The target was TsaE from Abyssicoccus albus, a bacterial protein that takes part in the threonylcarbamoyladenosine modification of tRNA. The binder was a nanobody (VHH), and both chains were numbered sequentially rather than by an antibody scheme.

Target sequence: MILSRICTIDEVDQVIKDFLPYIKEGTLIQLTGDLGSGKTYFVQRLAKFLNINGPIKSPTFTIVKSYPFKLNDFQGVLHHMDAYRLEDSDDFALFEDVFNNENGISIVEWPIFVKDEIDQSSLSTIHVKINYTDDMDERQYIIE

Starting nanobody: EVQLVESGGGLVQAGGSLRLSCVASGITDLDGLMAWYRQPPGNERDWVATIDRDYIAYADSVKGRFTVSRDNAKNTLYLQMNSLEPEDTATYYCWDKSNKIWGQGTLVTVSS

Structure prediction before any mutation:
């Protein structure tokens, strides 16, 4: 358990600041949450902390989008994968870079569809869960 | 050489139940990820449920009403559909990740 916190949208940056020290080269983040829970917003905010410029959009239809980054001495590629439409792809080998990104960070939304690939990966895994609460303005973040 | 064949679709009134079957034939490893999808008339194919060994997940629209299960001895994936609504009307497909194959589909029509 790294953290468990209920926060508003304005407080997500603090969650990321507290989470950043656990992200190293070769980290794969499994990102789970229901539709509309804020998964892409979390990635957008994390990307800003990695000094990634430009719009971050859900890669649901492209499955993977990749962003070079540099944060002090830590530089590499952020691979953002959304595995929700993985069944539309004819060649899963095209996504191997997500699971062997030893010098960067990988983020996988809907990780259940690629659980075998994650389990076979040598990357260090972290699981970020974003849950609804009873308050529409809040989300629960569980990072483990 | 692996084939998936869905069955159990049909016409049912709202509030009713159906059990869909997806039988795998040929040499297959049913220990991996399999899923149910549905395609409503005139719409894109949507994810319904996934089973991968001990892990099961459902789309929000079907949670509490649908149950996926697997009988490895019969090479069969099941979808138990309860409390059916007209919005559940679709052709239902099973998908096997390991072999990258689809079944041919079974039509479910839910009348009001």
């Amino acid at each position: 358990m790294i953290l468990s916190r209920i926060c508003t949208i304005d407080e997500v940056d603090q969650v990321i600041k507290d989470f950043l020290p656990y992200i190293k080269e070769g980290t794969l983040i499994q990102l789970t949450g229901d539709l509309g829970s804020g998964k892409t917003y979390f990635v957008q905010r994390l990307a800003k902390f990695l000094n990634i410029n430009g719009p971050i959009k859900s890669p649901t239809f492209t499955i993977v989008k990749s962003y070079p980054f540099k944060l002090n001495d830590f530089q590499g590629v952020l691979h953002h994968m959304d595995a929700y439409r993985l069944e539309d792809s004819d060649d899963f080998a095209l996504f191997e870079d997500v699971f062997n990104n030893e010098n960067g960070i990988s983020i996988v939304e809907w990780p259940i569809f690629v659980k075998d690939e994650i389990d076979q990966s040598s990357l260090s895994t972290i699981h970020v869960k974003i849950n609804y609460t009873d308050d529409m303005d809040e989300r629960q973040y569980i990072i483990e | 050489e692996v084939q998936l064949v869905e069955s159990g679709g049909g016409l049912v009134q709202a509030g009713g139940s159906l059990r869909l079957s997806c039988v795998a034939s040929g040499i297959t490893d049913l220990d991996g990820l399999m899923a149910w999808y549905r395609q409503p008339p005139g719409n894109e194919r949507d994810w319904v449920a996934t089973i991968d060994r001990d892990y099961i997940a459902y789309a929000d629209s079907v949670k509490g009403r649908f149950t996926v299960s697997r009988d490895n001895a019969k090479n069969t994936l099941y979808l138990q559909m309860n409390s059916l609504e007209p919005e559940d009307t679709a052709t239902y497909y099973c998908w096997d990740k390991s072999n990258k194959i689809w079944g041919q589909g079974t039509l479910v029509t839910v009348s009001s």

The site considered here comprised target residues L86, E87, F92, I112 to E117 and D119 in helices, and D34, Y84, R85, D90, D91 and W110 in loops. All structures and binding effects came from computation, and none was measured.

The first mutant carried R53->V and Y55->K in the binder's CDR2. The starting design had no reliable placement on the target, so neither original residue had known contacts. The pair weakened predicted affinity. The mutant could not be placed reliably either, which left the result unexplained and the starting design as the best so far.

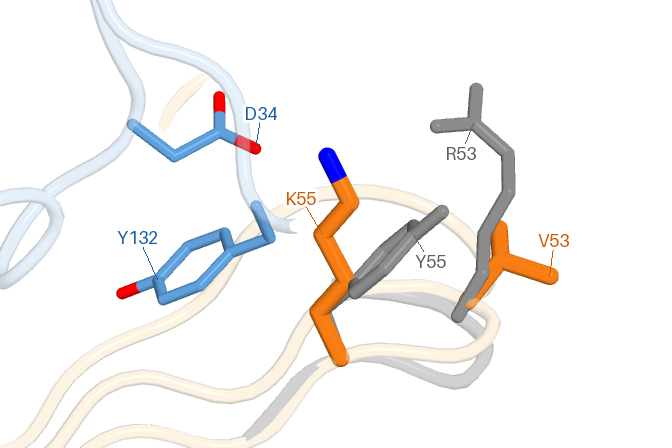
R53->V and Y55->K are shown with target D34 and Y132, the old binder overlaid on the new pose, with old side chains gray, new ones orange and target residues blue. Throughout, dashed lines are the polar contacts of just the one model drawn; only those that persist from model to model count as bonds in the text.

A57->W replaced a small CDR2 side chain, also without known contacts, with a large aromatic one. Predicted affinity diminished relative to the starting design. The binding mode remained uncertain, so the loss could not be traced to the added bulk, and the mutation was set aside.

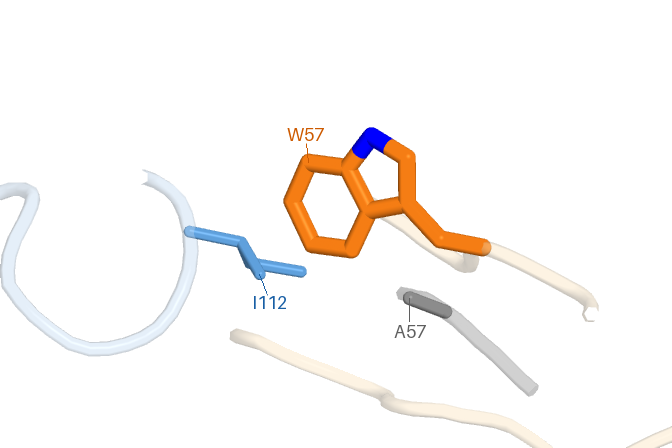
A57->W is shown with target I112.

L33->T put a smaller, polar side chain at a CDR1 position whose partners were likewise undefined. The complex was predicted to bind less tightly than that of the starting design. No dependable pose emerged to show why, and L33 stayed.

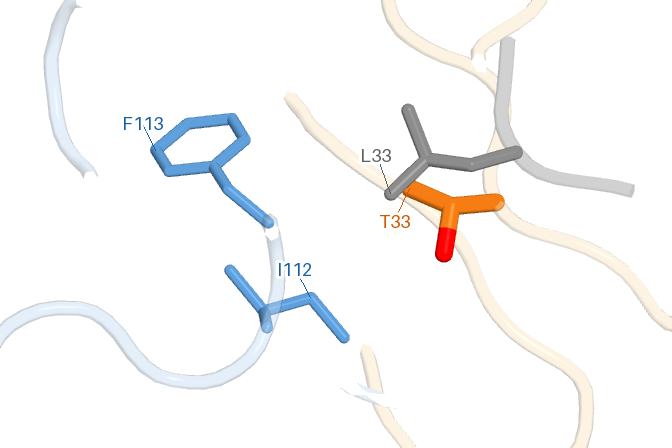
L33->T is shown with target I112 and F113.

R53->H in CDR2 was combined with W95->R in CDR3, neither original residue having an assignable contact. These mutations lowered computed affinity and were dropped. In effect they moved a positive charge between loops, but the model was too uncertain to show whether that mattered.

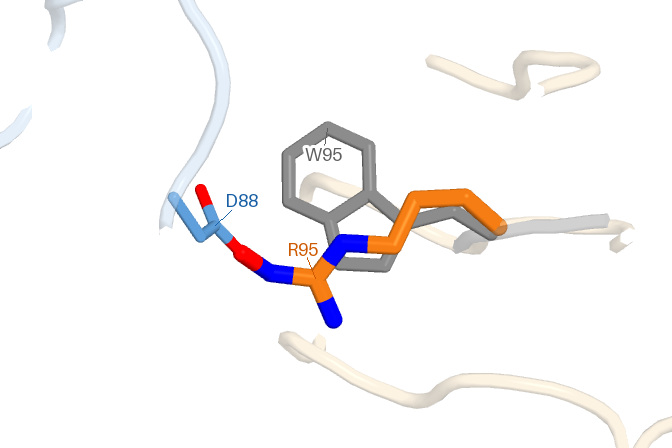
W95->R is shown with target D88, the old binder overlaid on the new pose.

The next mutant paired L33->I with R53->P, again at positions without established partners. Modelled affinity fell below that of the starting design, which was retained. Proline restricts the backbone of a loop, but without a credible pose neither mutation could be held responsible.

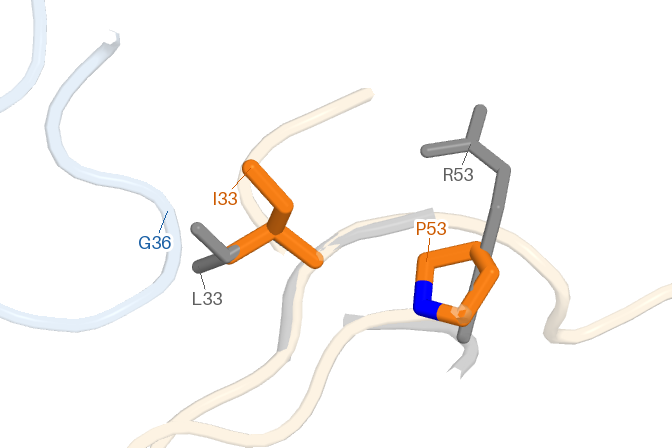
L33->I and R53->P are shown with target G36, the old binder overlaid on the new pose.

T50->V in CDR2 and K97->Y in CDR3 replaced a polar and a charged residue whose contacts were unknown. The complex was expected to bind less tightly than that of the starting design, and the pair was discarded. Like the preceding comparisons, this one involved two uncertain poses and offered no structural explanation.

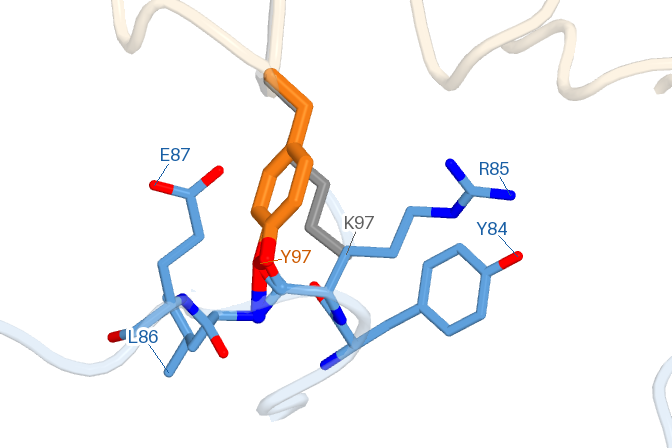
K97->Y is shown with target Y84, R85, L86 and E87, the old binder overlaid on the new pose.

T50->V was then combined with Y55->M, both in CDR2 and neither with defined contacts beforehand. The pair greatly improved predicted affinity, and this mutant became the best design so far. The nanobody now had a credible pose, in which V50 lay against target F113 and M55 against I112 and K115. Valine resembles threonine in shape but has a methyl group in place of the hydroxyl, which plausibly suited the phenyl ring, while flexible methionine could adapt to the neighboring aliphatic surface. Neither mutation was tested alone, so the credit belonged to the pair.

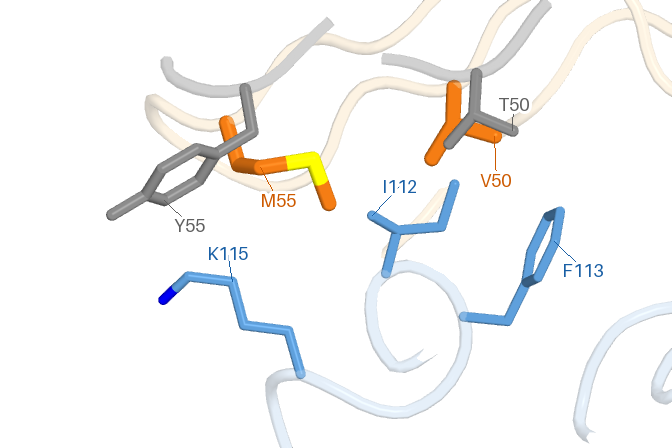
T50->V and Y55->M are shown with target I112, F113 and K115.

D52->Y altered a CDR2 aspartate that sat close to the like charge of target D116. Predicted affinity improved over the best design so far, and the mutation was carried forward. Y52 rested against target K115 and D116, so the gain probably came from replacing repulsion with packing. Binder K97 lost contact with target F92 but now packed against D116 and formed a salt bridge to it, while binder R53 lost its own bridge to that residue. Binder R45 also gained a salt bridge with target D88.

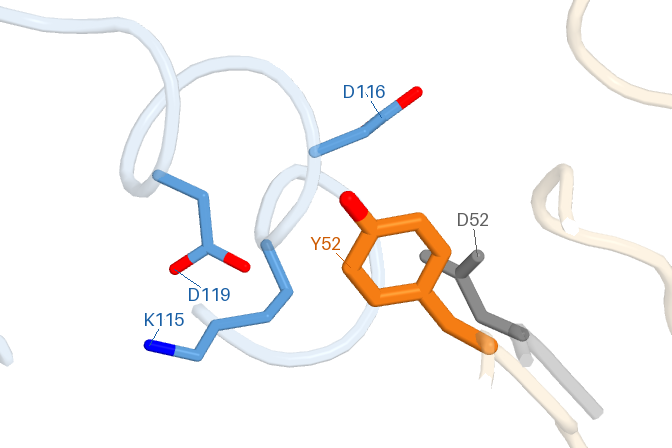
D52->Y is shown with target K115, D116 and D119.

Y52->S and W95->F reduced two aromatic side chains, the first in contact with target K115 and D116 and the second with E87. The complex was predicted to bind far less tightly than that of the best design so far, and both mutations were dropped. F95 still met E87, but S52 only grazed its partners. Binder K97 lost its packing and salt bridge with D116, although the backbone of binder L33 gained a hydrogen bond there. The contacts pointed to position 52 as the likelier cause, without excluding W95->F.

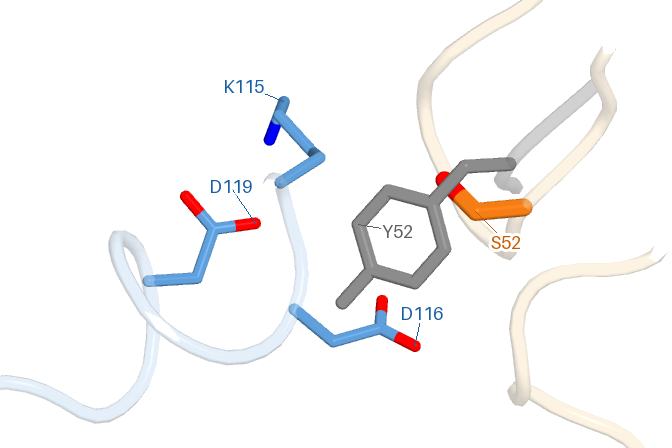
Y52->S is shown with target K115, D116 and D119.

L33->I and V50->M changed two binder residues that lay against target F113, with V50 also touching I112. The pair sharply weakened computed affinity and was not kept. The mutant could no longer be placed with confidence. Both replacements were hydrophobic, which suggested that shape mattered as well around F113, though the effects of altered branching and added length could not be separated.

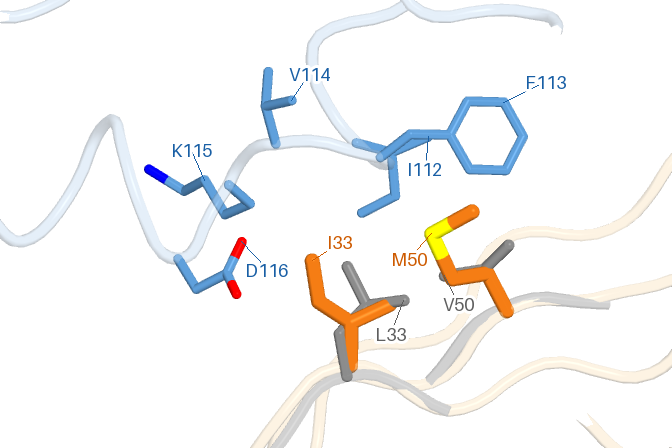
L33->I and V50->M are shown with target I112 to D116, the mutant overlaid on the earlier design's pose.

In the next mutant, L33->F accompanied K97->N. L33 had contacted target F113, while K97 had packed against L86 and D116, hydrogen-bonded to the F113 backbone and formed salt bridges with D116 and E117. Predicted affinity was greatly diminished, and the best design so far stood. No reliable pose remained. Short, neutral asparagine could not have supplied the salt bridges, and phenylalanine may have crowded F113, but either explanation was an inference.

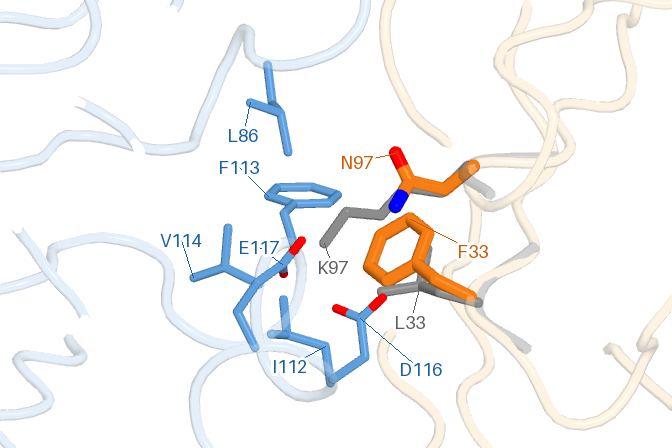
L33->F and K97->N are shown with target L86, I112, F113, D116 and E117, the mutant overlaid on the earlier design's pose.

L33->T and A57->W were next applied together. L33 had rested on target F113, and A57 had made only marginal contact with I112. The complex was predicted to bind more tightly, making this the best design so far. W57 packed against target I112 and K115, while M55 lost its K115 contact and T33 merely brushed D116. Binder Y52 now packed against target D119, K97 traded L86 for F92, and K100 gained a hydrogen bond to the D90 backbone, although the bridge from R45 to D88 was lost. The broad indole ring offered a plausible explanation, but was not isolated here. Each mutation alone had been unfavorable in the starting design, so their value may have depended on each other or on an established pose.

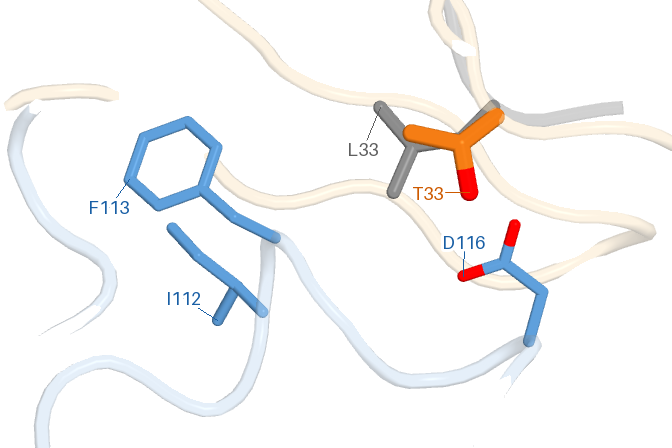
L33->T is shown with target I112, F113 and D116.

Y52->T was paired with K100->S in CDR3. Y52 had lain along target K115, D116 and D119, with a hydrogen bond to D119, while K100 had contacted D90 and F92 and bonded to the D90 backbone. The mutations greatly weakened predicted affinity and were discarded. T52 touched only I112 and K115, and S100 only F92, suggesting that both were too short to make the original hydrogen bonds. Binder W47, W57 and K97 also lost packing contacts. Binder T33 gained a hydrogen bond to target D116 and binder D54 a salt bridge with K115, but D54 also came near the like charge of D119.

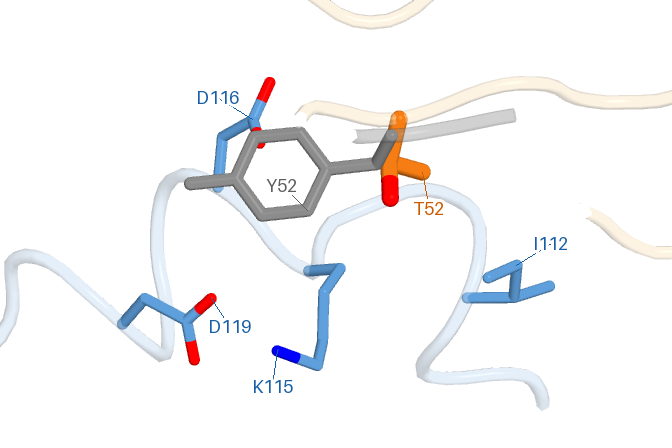
Y52->T is shown with target I112, K115, D116 and D119.

V50->R and Y52->G replaced the valine against target F113 and the tyrosine spanning K115, D116 and D119. Modelled affinity fell far below that of the best design so far, and neither was retained. The mutant had no dependable pose. A long, charged arginine probably fitted poorly against F113 despite the acidic residues nearby, and glycine left no side chain to do the work of tyrosine, so either could have contributed.

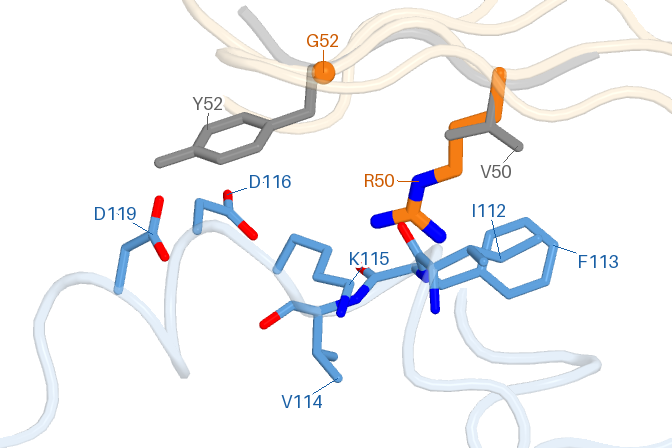
V50->R and Y52->G are shown with target I112 to D116 and D119, the mutant overlaid on the earlier design's pose.

K97->Y was then tested alone. The lysine had packed against target F92 and D116, hydrogen-bonded to the F113 backbone and formed salt bridges with D116 and E117. The complex was expected to bind far less tightly, and K97 was kept. Y97 contacted only L86, and binder K100 lost its hold on target D90. An uncharged ring apparently could not replace an ammonium group that served two carboxylates and a backbone carbonyl.

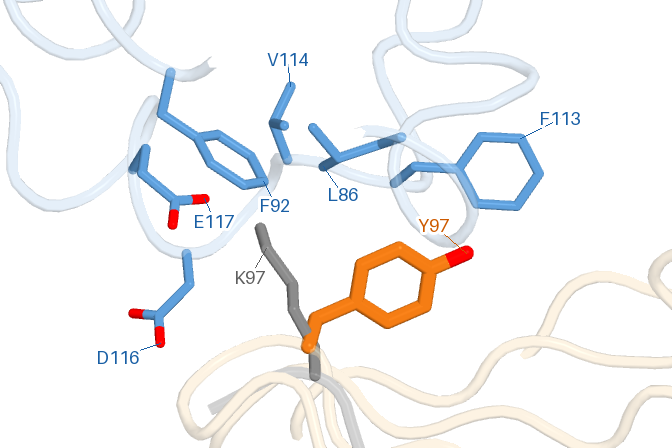
K97->Y is shown with target L86, F92, F113, D116 and E117.

K97->L placed an aliphatic side chain at the same position, where lysine had contacted target F92, F113, D116 and E117. It severely weakened predicted affinity and was dropped. The pose became unreliable, consistent with hydrophobic bulk being insufficient where lysine had supplied charge and a hydrogen bond.

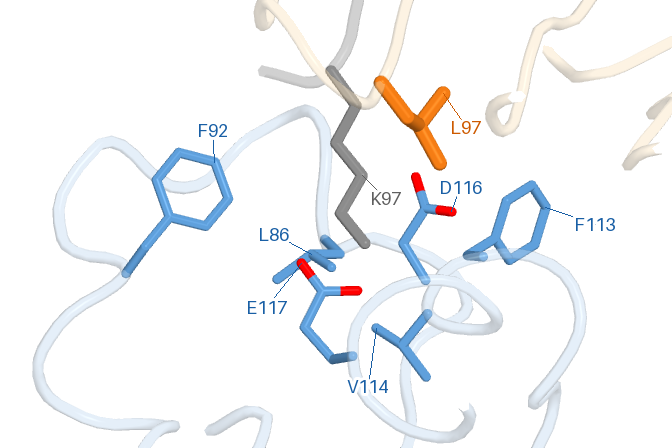
K97->L is shown with target L86, F92, F113, D116 and E117.

K97->Q substituted a neutral hydrogen-bond donor for the lysine that bridged target D116 and E117. Computed affinity was far lower than for the best design so far, and the mutation was not adopted. Q97 formed a hydrogen bond to E117 but kept none of the other lysine contacts, and binder K100 again lost target D90. New contacts from binder T33 to D116 and from V50 to I112 did not compensate. Together, the replacements at position 97 suggested a need for positive charge and reach, beyond polarity alone.

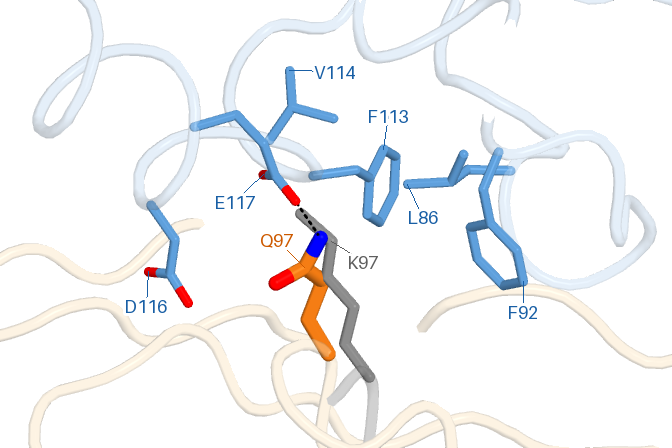
K97->Q is shown with target L86, F92, F113, D116 and E117.

The best design overall carried L33->T, T50->V, D52->Y, Y55->M and A57->W. It had a confidently modelled interface and was predicted to bind far more tightly than the starting design.

Final nanobody: EVQLVESGGGLVQAGGSLRLSCVASGITDLDGTMAWYRQPPGNERDWVAVIYRDMIWYADSVKGRFTVSRDNAKNTLYLQMNSLEPEDTATYYCWDKSNKIWGQGTLVTVSS

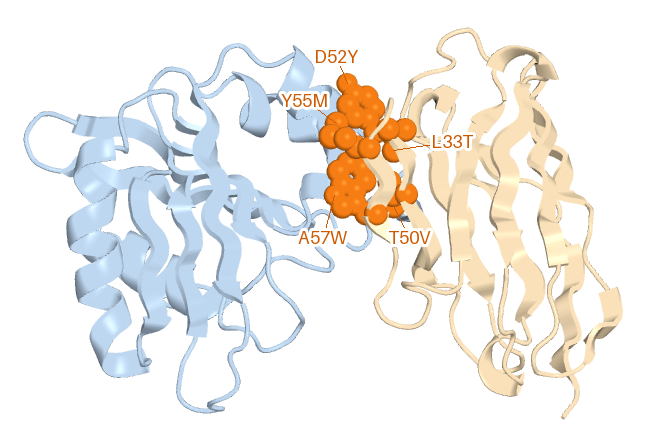
The whole final complex is shown with the target pale blue, the binder pale orange and the side chains that differed from the start as orange spheres.

The predictions favored a binder that covered the target's hydrophobic I112 and F113 and complemented the acidic residues beside them. Compact V50 lay against F113, W57 covered I112 and K115, and framework W47 contacted Y84, W110, I112 and F113. Position 52 favored tyrosine, which spanned K115, D116 and D119 and hydrogen-bonded to D119. The clearest preference was for lysine at position 97, pairing with D116 and E117 and bonding to the F113 backbone. Binder R53 added a salt bridge to target D119, and K100 engaged D90 and F92. Binder Y37, W95 and W102 surrounded target E87, while R45 and D46 bonded to R85, and D46 also to Y84. Of these, only W95 was varied, and never alone.

The predictions disfavored neutral replacements for K97 and an acid at position 52, next to target D116. Mutants with small residues at 52, long side chains at 50, isoleucine or phenylalanine at 33, or serine at 100 also fared poorly, although each carried a second mutation. Binder D60 remained close to the like charge of target D34, a possible repulsion that went untested.